Engineer: The target is a protein-tyrosine-phosphatase from Entamoeba: MKSQTLDIKSITPRCESFRSSFSPFSDVEISLPPKICKTPEPWTMMKNRHRRLTLDEFCLSPNSPDVISYDESQRVCDTVLPSEPTLIGVRTIDLSTLKQVIKDHVYVEIIDCRYPYEYNAGHIKGALNLWNEDLLLNHFPIEKDLPQSPSILLFYCEFSGTRAPALARHFRRTDQHSCNPYLIYKEVYLIDKGLCEVFEHYNEICEGEYIEMNDERFVVQKKECSRIVAYIRKGRQVSSPRHSNITPLSLSANSI

The starting design is a 63-residue minibinder: MKSEKLEKITKIMEEEFKFGHEFHMPLGNLDNELFDELEDELDELDLVEYKYQKALRELRKKQ

Predicted structure:
């Protein structure tokens, strides 16, 4: 039962009442919205907005020394696109903004963070398949003394909830921790709700067909891609366990 | 076996589904400490999001 410990149906006491009849890949049975729901909390009264996880709900310290409390007034850059903030140092844009930015801007780079088998089947026209940290940083280098890029970088994956946020966060943090007094890539955004939303509601900017990450035909490829991503990430963690402070400068300070 | 934090996120997503709320992008709503702790479990979190999104979209089509 717990081979998918992330199965919504098997996690909650009411998961047996949330069964899907929609798809062979969904175990959730959907039978009820509002009649048995509690009145939503005030911060969730705006329908159809994505809900952010609050620190109180997660029992997190809001003032942890390693937690950067991001609000727009304290962020490192002025953004040019209508967008919503995140806690990971990048912002999200919706479909209306995506439509406008494609029309209005010359330096738009669209980054498909999905695995190659998904991308090769279909994607947003002109998107680059930069699905791991090495590909991303090879294509968009972060080096001392590089001039600030004029590009607007739009990251997406299937739902923009996991793979794209992880890559975009790493990319922004790498830029923030470079030796430059500025961000090389100032304009970094996530396409909210991912390709699933774009392919359904803005299909004209897409090409090919939509293939899900968990398509049964590609189980082997998914496992290999996931292994490669994890290998690259763990290699990074091993090679930089001592970057928690500016150790080279701290050690040099004794001699300077 | 899932970490405590992955289980808690999963439970929150399931509760929001019961109330008909859209809840996605769990990593974008986590501070950097929690992000680092969950980075080794991204495949599991992605699967949770996949199942949640499929169920939510099926619910919306019925309306």
């Amino acid at each position: 039962m717990k081979s998918q410990t992330l199965d919504i149906k098997s996690i909650t006491p009411r998961c047996e009442s949330f069964r899907s009849s929609f798809s062979p890949f969904s175990d959730v049975e959907i039978s009820l919205p509002p009649k048995i729901c509690k009145t939503p909390e005030p911060w969730t009264m705006m329908k159809n907005r994505h809900r952010r996880l609050t620190l109180d709900e997660f029992c997190l310290s809001p003032n942890s020394p390693d937690v950067i409390s991001y609000d727009e007034s304290q962020r490192v850059c002025d953004t040019v696109l209508p967008s919503e903030p995140t806690l990971i140092g990048v912002r999200t844009i919706d479909l209306s903004t995506l439509k406008q930015v494609i029309k209005d801007h010359v330096y738009v780079e669209i980054i498909d963070c999905r695995y190659p088998y998904e991308y090769n089947a279909g994607h947003i026209k002109g998107a680059l398949n930069l699905w791991n940290e090495d590909l991303l940083l090879n294509h968009f280098p972060i080096e001392k003394d590089l001039p600030q890029s004029p590009s607007i970088l739009l990251f997406y994956c299937e739902f923009s909830g996991t793979r794209a946020p992880a890559l975009a966060r790493h990319f922004r943090r790498t830029d923030q921790h470079s030796c430059n007094p500025y961000l090389i890539y100032k304009e970094v955004y996530l396409i909210d709700k991912g390709l699933c939303e774009v392919f359904e509601h803005y299909n004209e900017i897409c090409e090919g067909e939509y293939i899900e990450m968990n398509d049964e035909r590609f189980v082997v490829q998914k496992k290999e891609c996931s292994r490669i991503v994890a290998y690259i990430r763990k290699g990074r963690q091993v090679s930089s366990p001592r970057h928690s402070n500016i150790t080279p400068l701290s050690l040099s300070a004794n001699s300077i | 076996m899932k970490s405590e934090k992955l289980e808690k996120i999963t439970k929150i997503m399931e509760e929001e589904f019961k109330f008909g709320h859209e809840f996605h992008m769990p990593l974008g709503n986590l501070d950097n400490e929690l992000f680092d702790e969950l980075e080794d479990e991204l495949d599991e979190l992605d699967l949770v999001e996949y199942k949640y999104q499929k169920a939510l979209r099926e619910l919306r089509k019925k309306q």

Where does it sit?

Analyst: Its first helix lies against target R51, L53 and F58, and the following loop reaches target L87 and G161. Its second helix meets target R169, and its third runs past target F159, R163 and E212. All structures and outcomes here are computed predictions, plausible but untested by experiment.

Engineer: Binder D36 forms a salt bridge with target R169. What does D to W at position 36 do?

Analyst: It is predicted to weaken binding greatly, and the binder can no longer be placed reliably. A bulky, neutral ring probably cannot replace a carboxylate beside arginine.

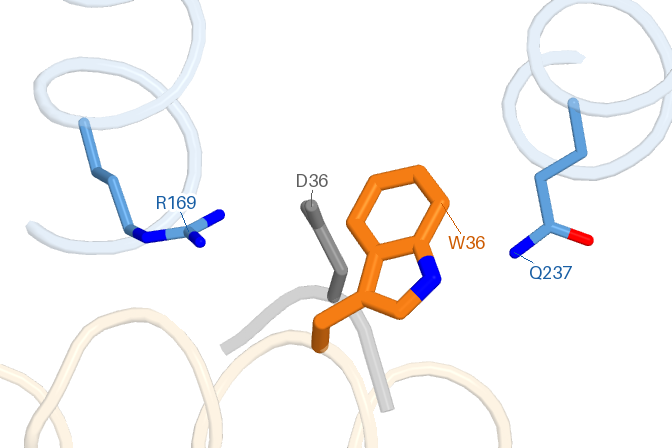
D to W at position 36 near target R169 and Q237, with the old side chain gray, the new one orange and target residues blue. Each close-up shows one of several predicted models, with close polar atoms joined by dashes; some don't hold up in repeat predictions, and the text doesn't count them.

Engineer: What about E to P at position 22, where the binder's loop pairs with target K193?

Analyst: That design ranks lower, and its placement is uncertain. Proline removes the charge and restricts the backbone, and either could be responsible.

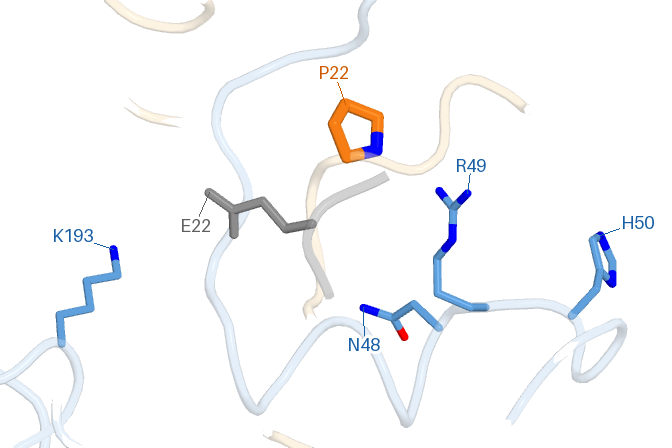
E to P at position 22, with target R49, H50 and K193.

Engineer: In the first helix, binder I9 rests against target F58. How does I to S at position 9 fare?

Analyst: It is predicted to be strongly deleterious. No dependable arrangement emerges, but serine is likely too small and polar to cover that aromatic ring.

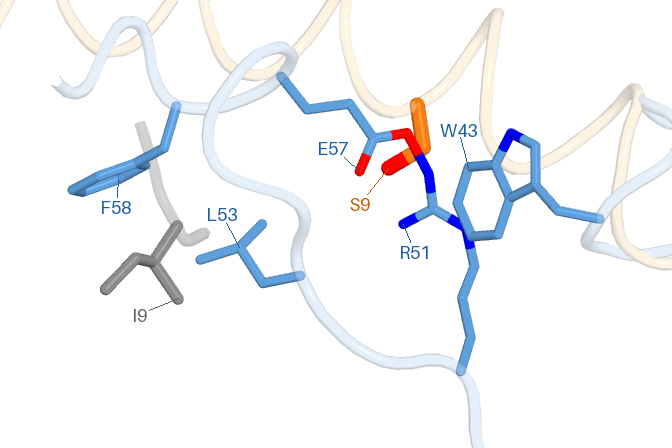
I to S at position 9, overlaid on the earlier pose, with target L53 and F58.

Engineer: And R to K at position 57, where the third helix contacts target C196?

Analyst: It is predicted to be neutral, so the start remains the baseline. Lysine only grazes target C196 and E200, the binder shifts, and its P26 leaves target G161. Another long, positive side chain apparently serves about as well.

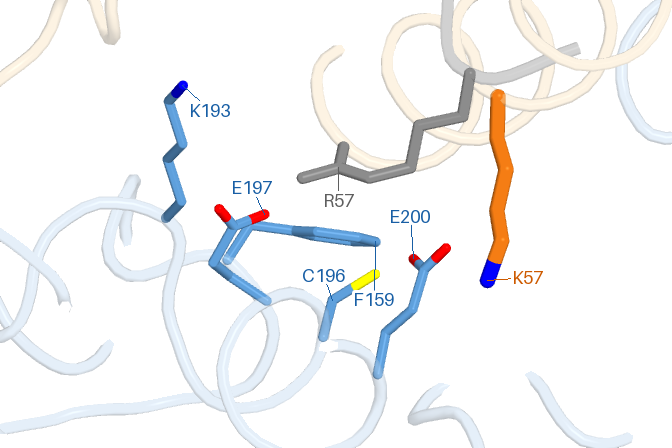
R to K at position 57, with target C196 and E200.

Engineer: Take F to M at position 35 with K to S at position 51. Binder F35, in the second helix, touches target I88, A166 and R169, while binder K51, in the third, has no stable partner on the target.

Analyst: This is expected to be a much weaker binder, with no trustworthy pose. Flexible methionine may fit poorly, or serine may destabilize its helix, but the effects cannot be separated.

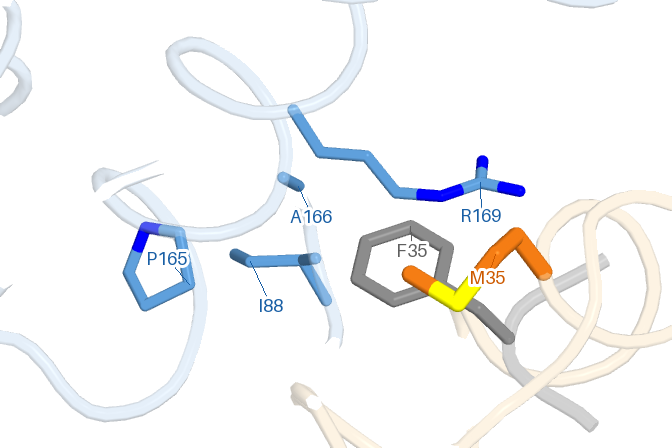
F to M at position 35, overlaid on the earlier pose, with target I88, A166 and R169.

Engineer: What about replacing that same ring through F to I at position 35 alone?

Analyst: That is predicted to strengthen binding and becomes the baseline. Isoleucine keeps only the contact with target R169, but the binder repositions. Its M13 and E14 reach target F25, its F17 meets target F22, and its E39 escapes the like charge of target E133. A compact, branched hydrophobe may let the rest of the binder settle better.

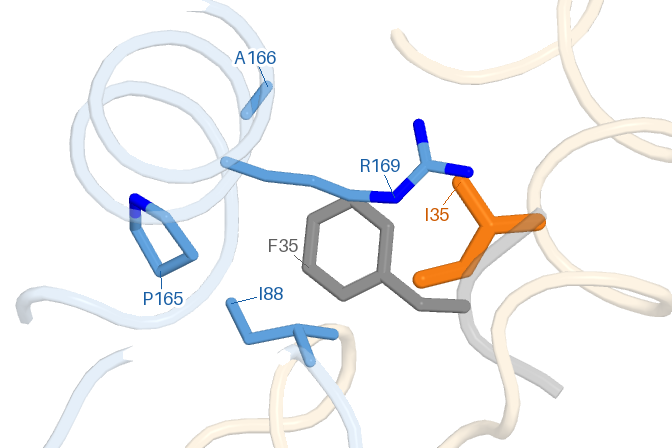
F to I at position 35, with target I88, A166 and R169.

Engineer: Binder Y52, in the third helix, lies against target F25 in this baseline. What follows from Y to L at position 52?

Analyst: The design ranks far lower and has no well-defined placement. Leucine is still hydrophobic, which suggests that tyrosine's ring or reach matters here.

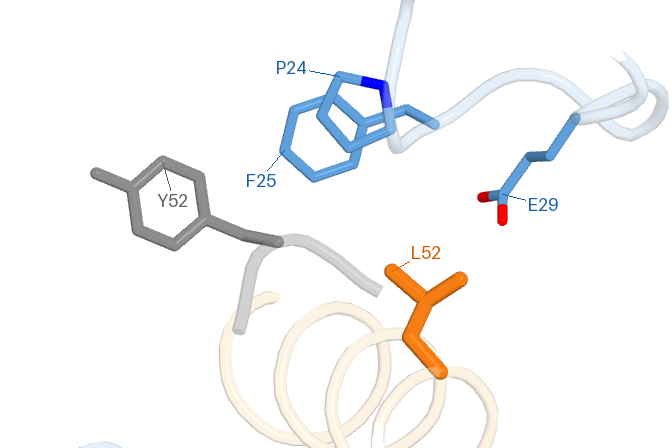
Y to L at position 52, overlaid on the earlier pose, with target P24 and F25.

Engineer: Consider M to V at position 13 with N to Y at position 32. Binder M13 touches target F25 from the first helix, and binder N32 hydrogen-bonds to target R169 from the second.

Analyst: Together they are predicted to weaken binding sharply, leaving the new contacts unclear. Tyrosine may be too large to keep the hydrogen bond, though the shorter valine could also contribute.

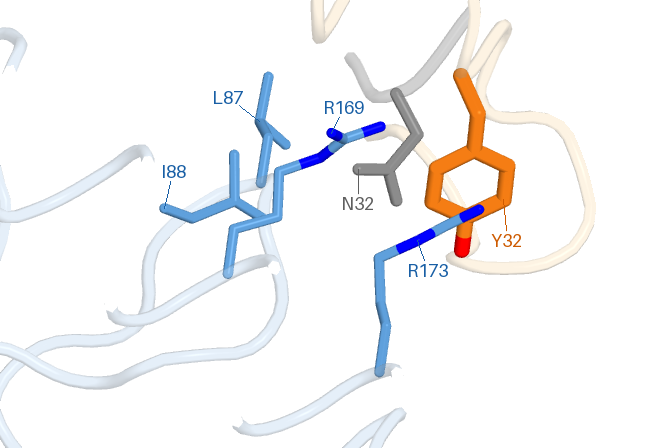
N to Y at position 32, overlaid on the earlier pose, with target R169 and R173.

Engineer: And N to E at position 32 with K to H at position 54? Besides that bond to target R169, this involves the third helix's salt bridge to target E212.

Analyst: The pair is predicted to be highly deleterious, with no reliable pose. Glutamate's charge suits arginine, but its length may not, and mostly neutral histidine probably gives up the salt bridge. Neither mutation can be singled out.

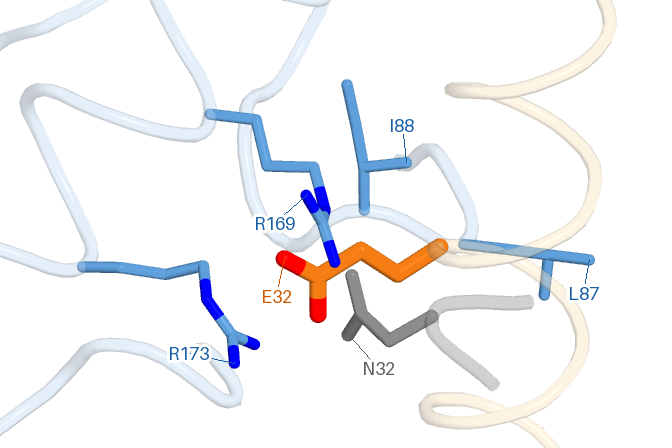
N to E at position 32, overlaid on the earlier pose, with target R169 and R173.

Engineer: Binder F19, in the first helix, just brushes target F18. What does F to Q at position 19 do?

Analyst: It is predicted to be beneficial and joins I35 in the baseline. Glutamine has no lasting target contact. The binder moves, and its H24 gains a hydrogen bond to target D192, while its M13 leaves target F25 and its F17 leaves target F22 and P24. A polar residue may suit this seemingly exposed position, though the contacts explain little.

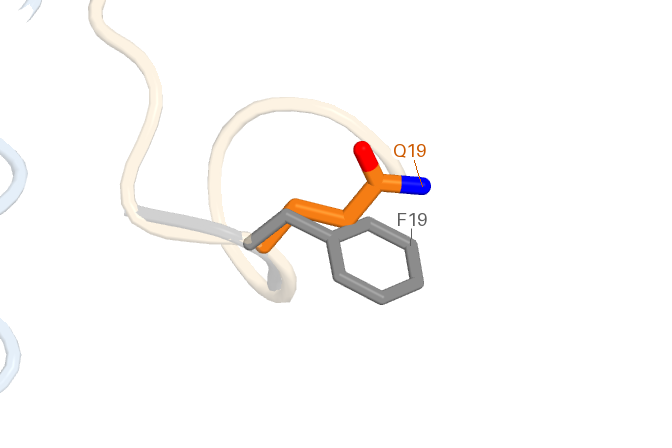
F to Q at position 19, with the old binder overlaid on the new pose and no target residue close enough to draw.

Engineer: In the loop, binder H21 leans on target R49 and hydrogen-bonds to it. How about H to K at position 21?

Analyst: It ranks about level and is not kept. In an altered pose, lysine lightly touches target I36 and H50, and binder M25 meets target D192, perhaps offsetting the lost bond.

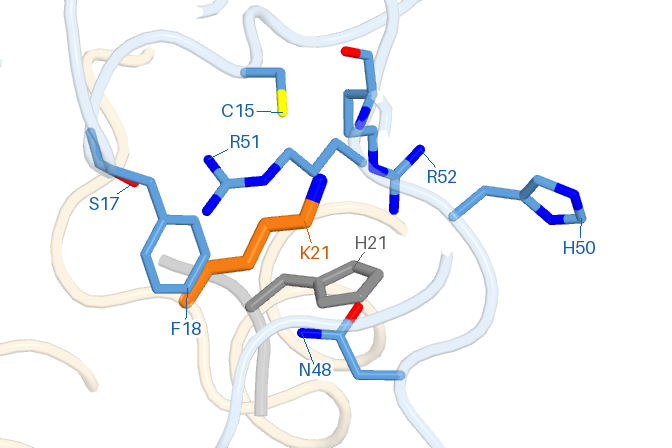
H to K at position 21, with the old binder overlaid on the new pose, near target H50 and R51.

Engineer: What about E to R at position 44, a third-helix site without a persistent target contact?

Analyst: That is expected to be a far weaker binder, and it cannot be positioned with confidence. Direct contacts don't explain this. Reversing the charge might disturb the binder itself or its attraction to the target's basic residues.

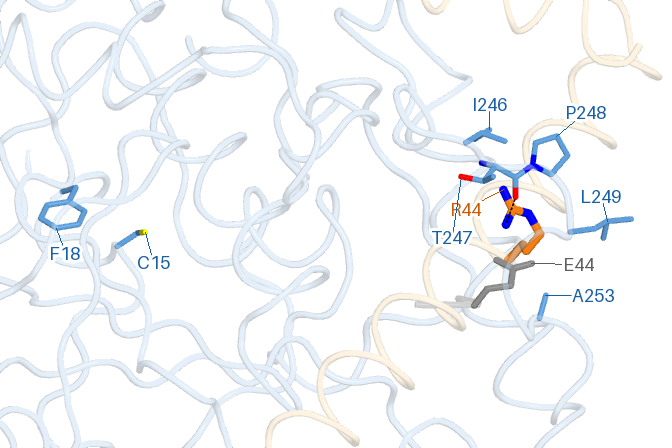
E to R at position 44, with target F18, I246 and L249.

Engineer: Suppose H to K at position 21 comes with D to P at position 31. Binder H21 engages target R49, while binder D31, also in the loop, touches target L55 and hydrogen-bonds to target S61.

Analyst: This design ranks higher, and both mutations enter the baseline. Lysine lies against target R49 and proline against target L55. As the pose adjusts, binder K5 meets target F58, binder K8 bonds to the backbone of target E57, and binder F23 reaches target R51. Binder H24 and M25 lose target D192 and L190, respectively. Since lysine alone is predicted to be neutral, proline probably helps, alone or with lysine, perhaps by stiffening the entry to the second helix.

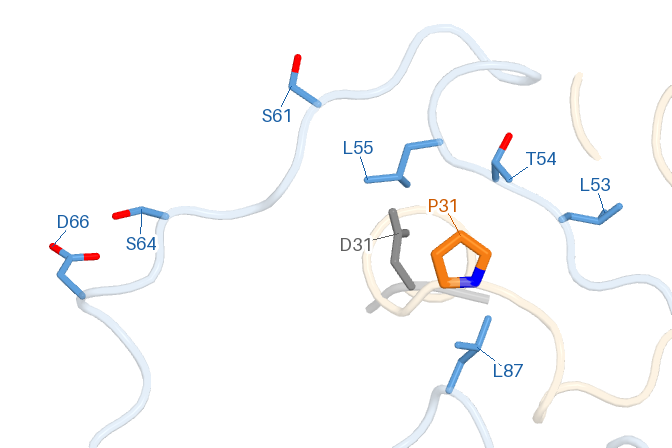
D to P at position 31, with target L55 and S61.

Engineer: Binder L47, in the third helix, skims target N214. What does L to K at position 47 change?

Analyst: Predicted binding is essentially unchanged, and the baseline stays. Lysine finds no consistent partner, so this side chain probably adds little to the interface.

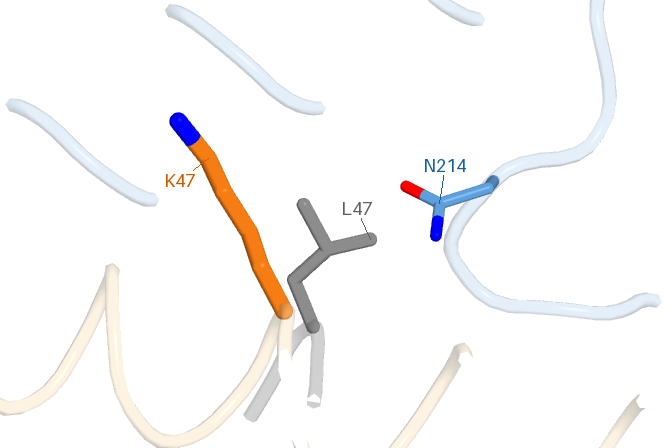
L to K at position 47, with target N214.

Engineer: And E to N at position 14, where the first helix touches target F25?

Analyst: It is predicted to be neutral and is not carried forward. Asparagine makes a glancing contact with target F22, and binder D40 gains a salt bridge to target K234, which may compensate for the lost packing.

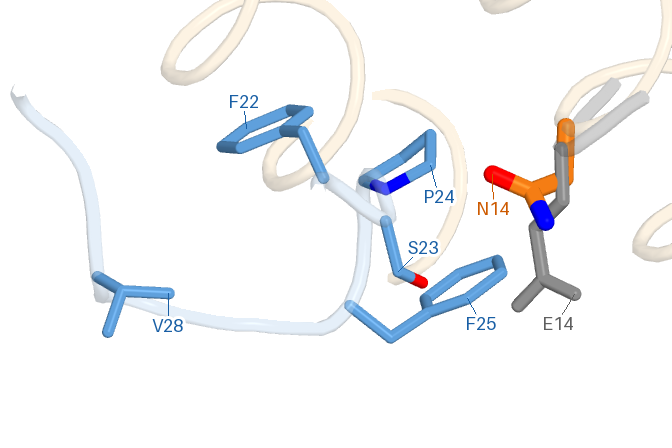
E to N at position 14, with target F22 and F25.

Engineer: Binder D46, in the third helix, sits against target T162 and M213 and pairs with target R163. How does D to E at position 46 fare?

Analyst: It ranks about the same, so aspartate stays. Despite a shift in pose, glutamate preserves those contacts and also rests against target R163. Either acid appears to fit.

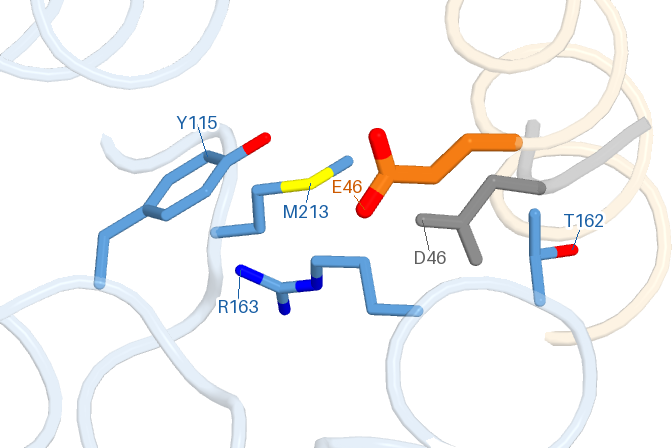
D to E at position 46, with target T162, R163 and M213.

Engineer: Which design ranks highest overall?

Analyst: The one carrying Q19, K21, P31 and I35, which is expected to be a much stronger binder than the start and has a confidently predicted interface: MKSEKLEKITKIMEEEFKQGKEFHMPLGNLPNELIDELEDELDELDLVEYKYQKALRELRKKQ

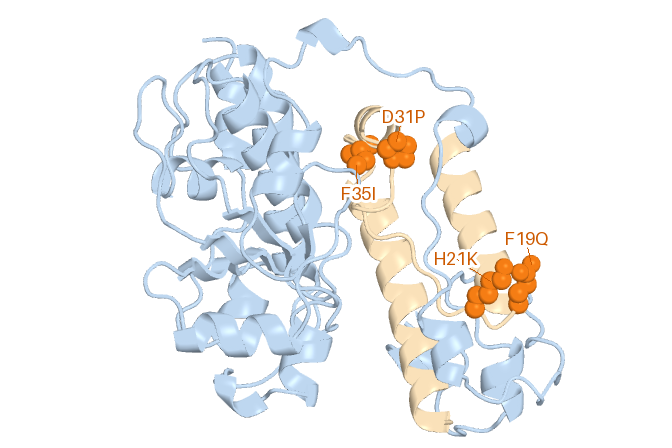
The whole final complex, with the target pale blue, the binder pale orange and side chains that differ from the start as orange spheres.

Engineer: What does this target want from a binder?

Analyst: The predictions favor acids facing its arginines, with binder D36 at target R169 and either acid at position 46 beside target R163. They favor covering its aromatic residues, with hydrophobic binder I9 on target F58 and aromatic binder Y52 on target F25. Elsewhere on the binder, they prefer compact isoleucine at 35, polar glutamine at 19, and proline at 31 together with lysine at 21. The hydrogen bond from binder N32 and the salt bridge from binder K54 look worth preserving, though that evidence comes from paired mutations.

Binder positions 14, 47 and 57 tolerate the substitutions tried. The predictions argue against a bulky neutral residue at 36, a small polar one at 9, leucine at 52, proline at 22, and arginine at 44, even though that last position has no steady hold on the target.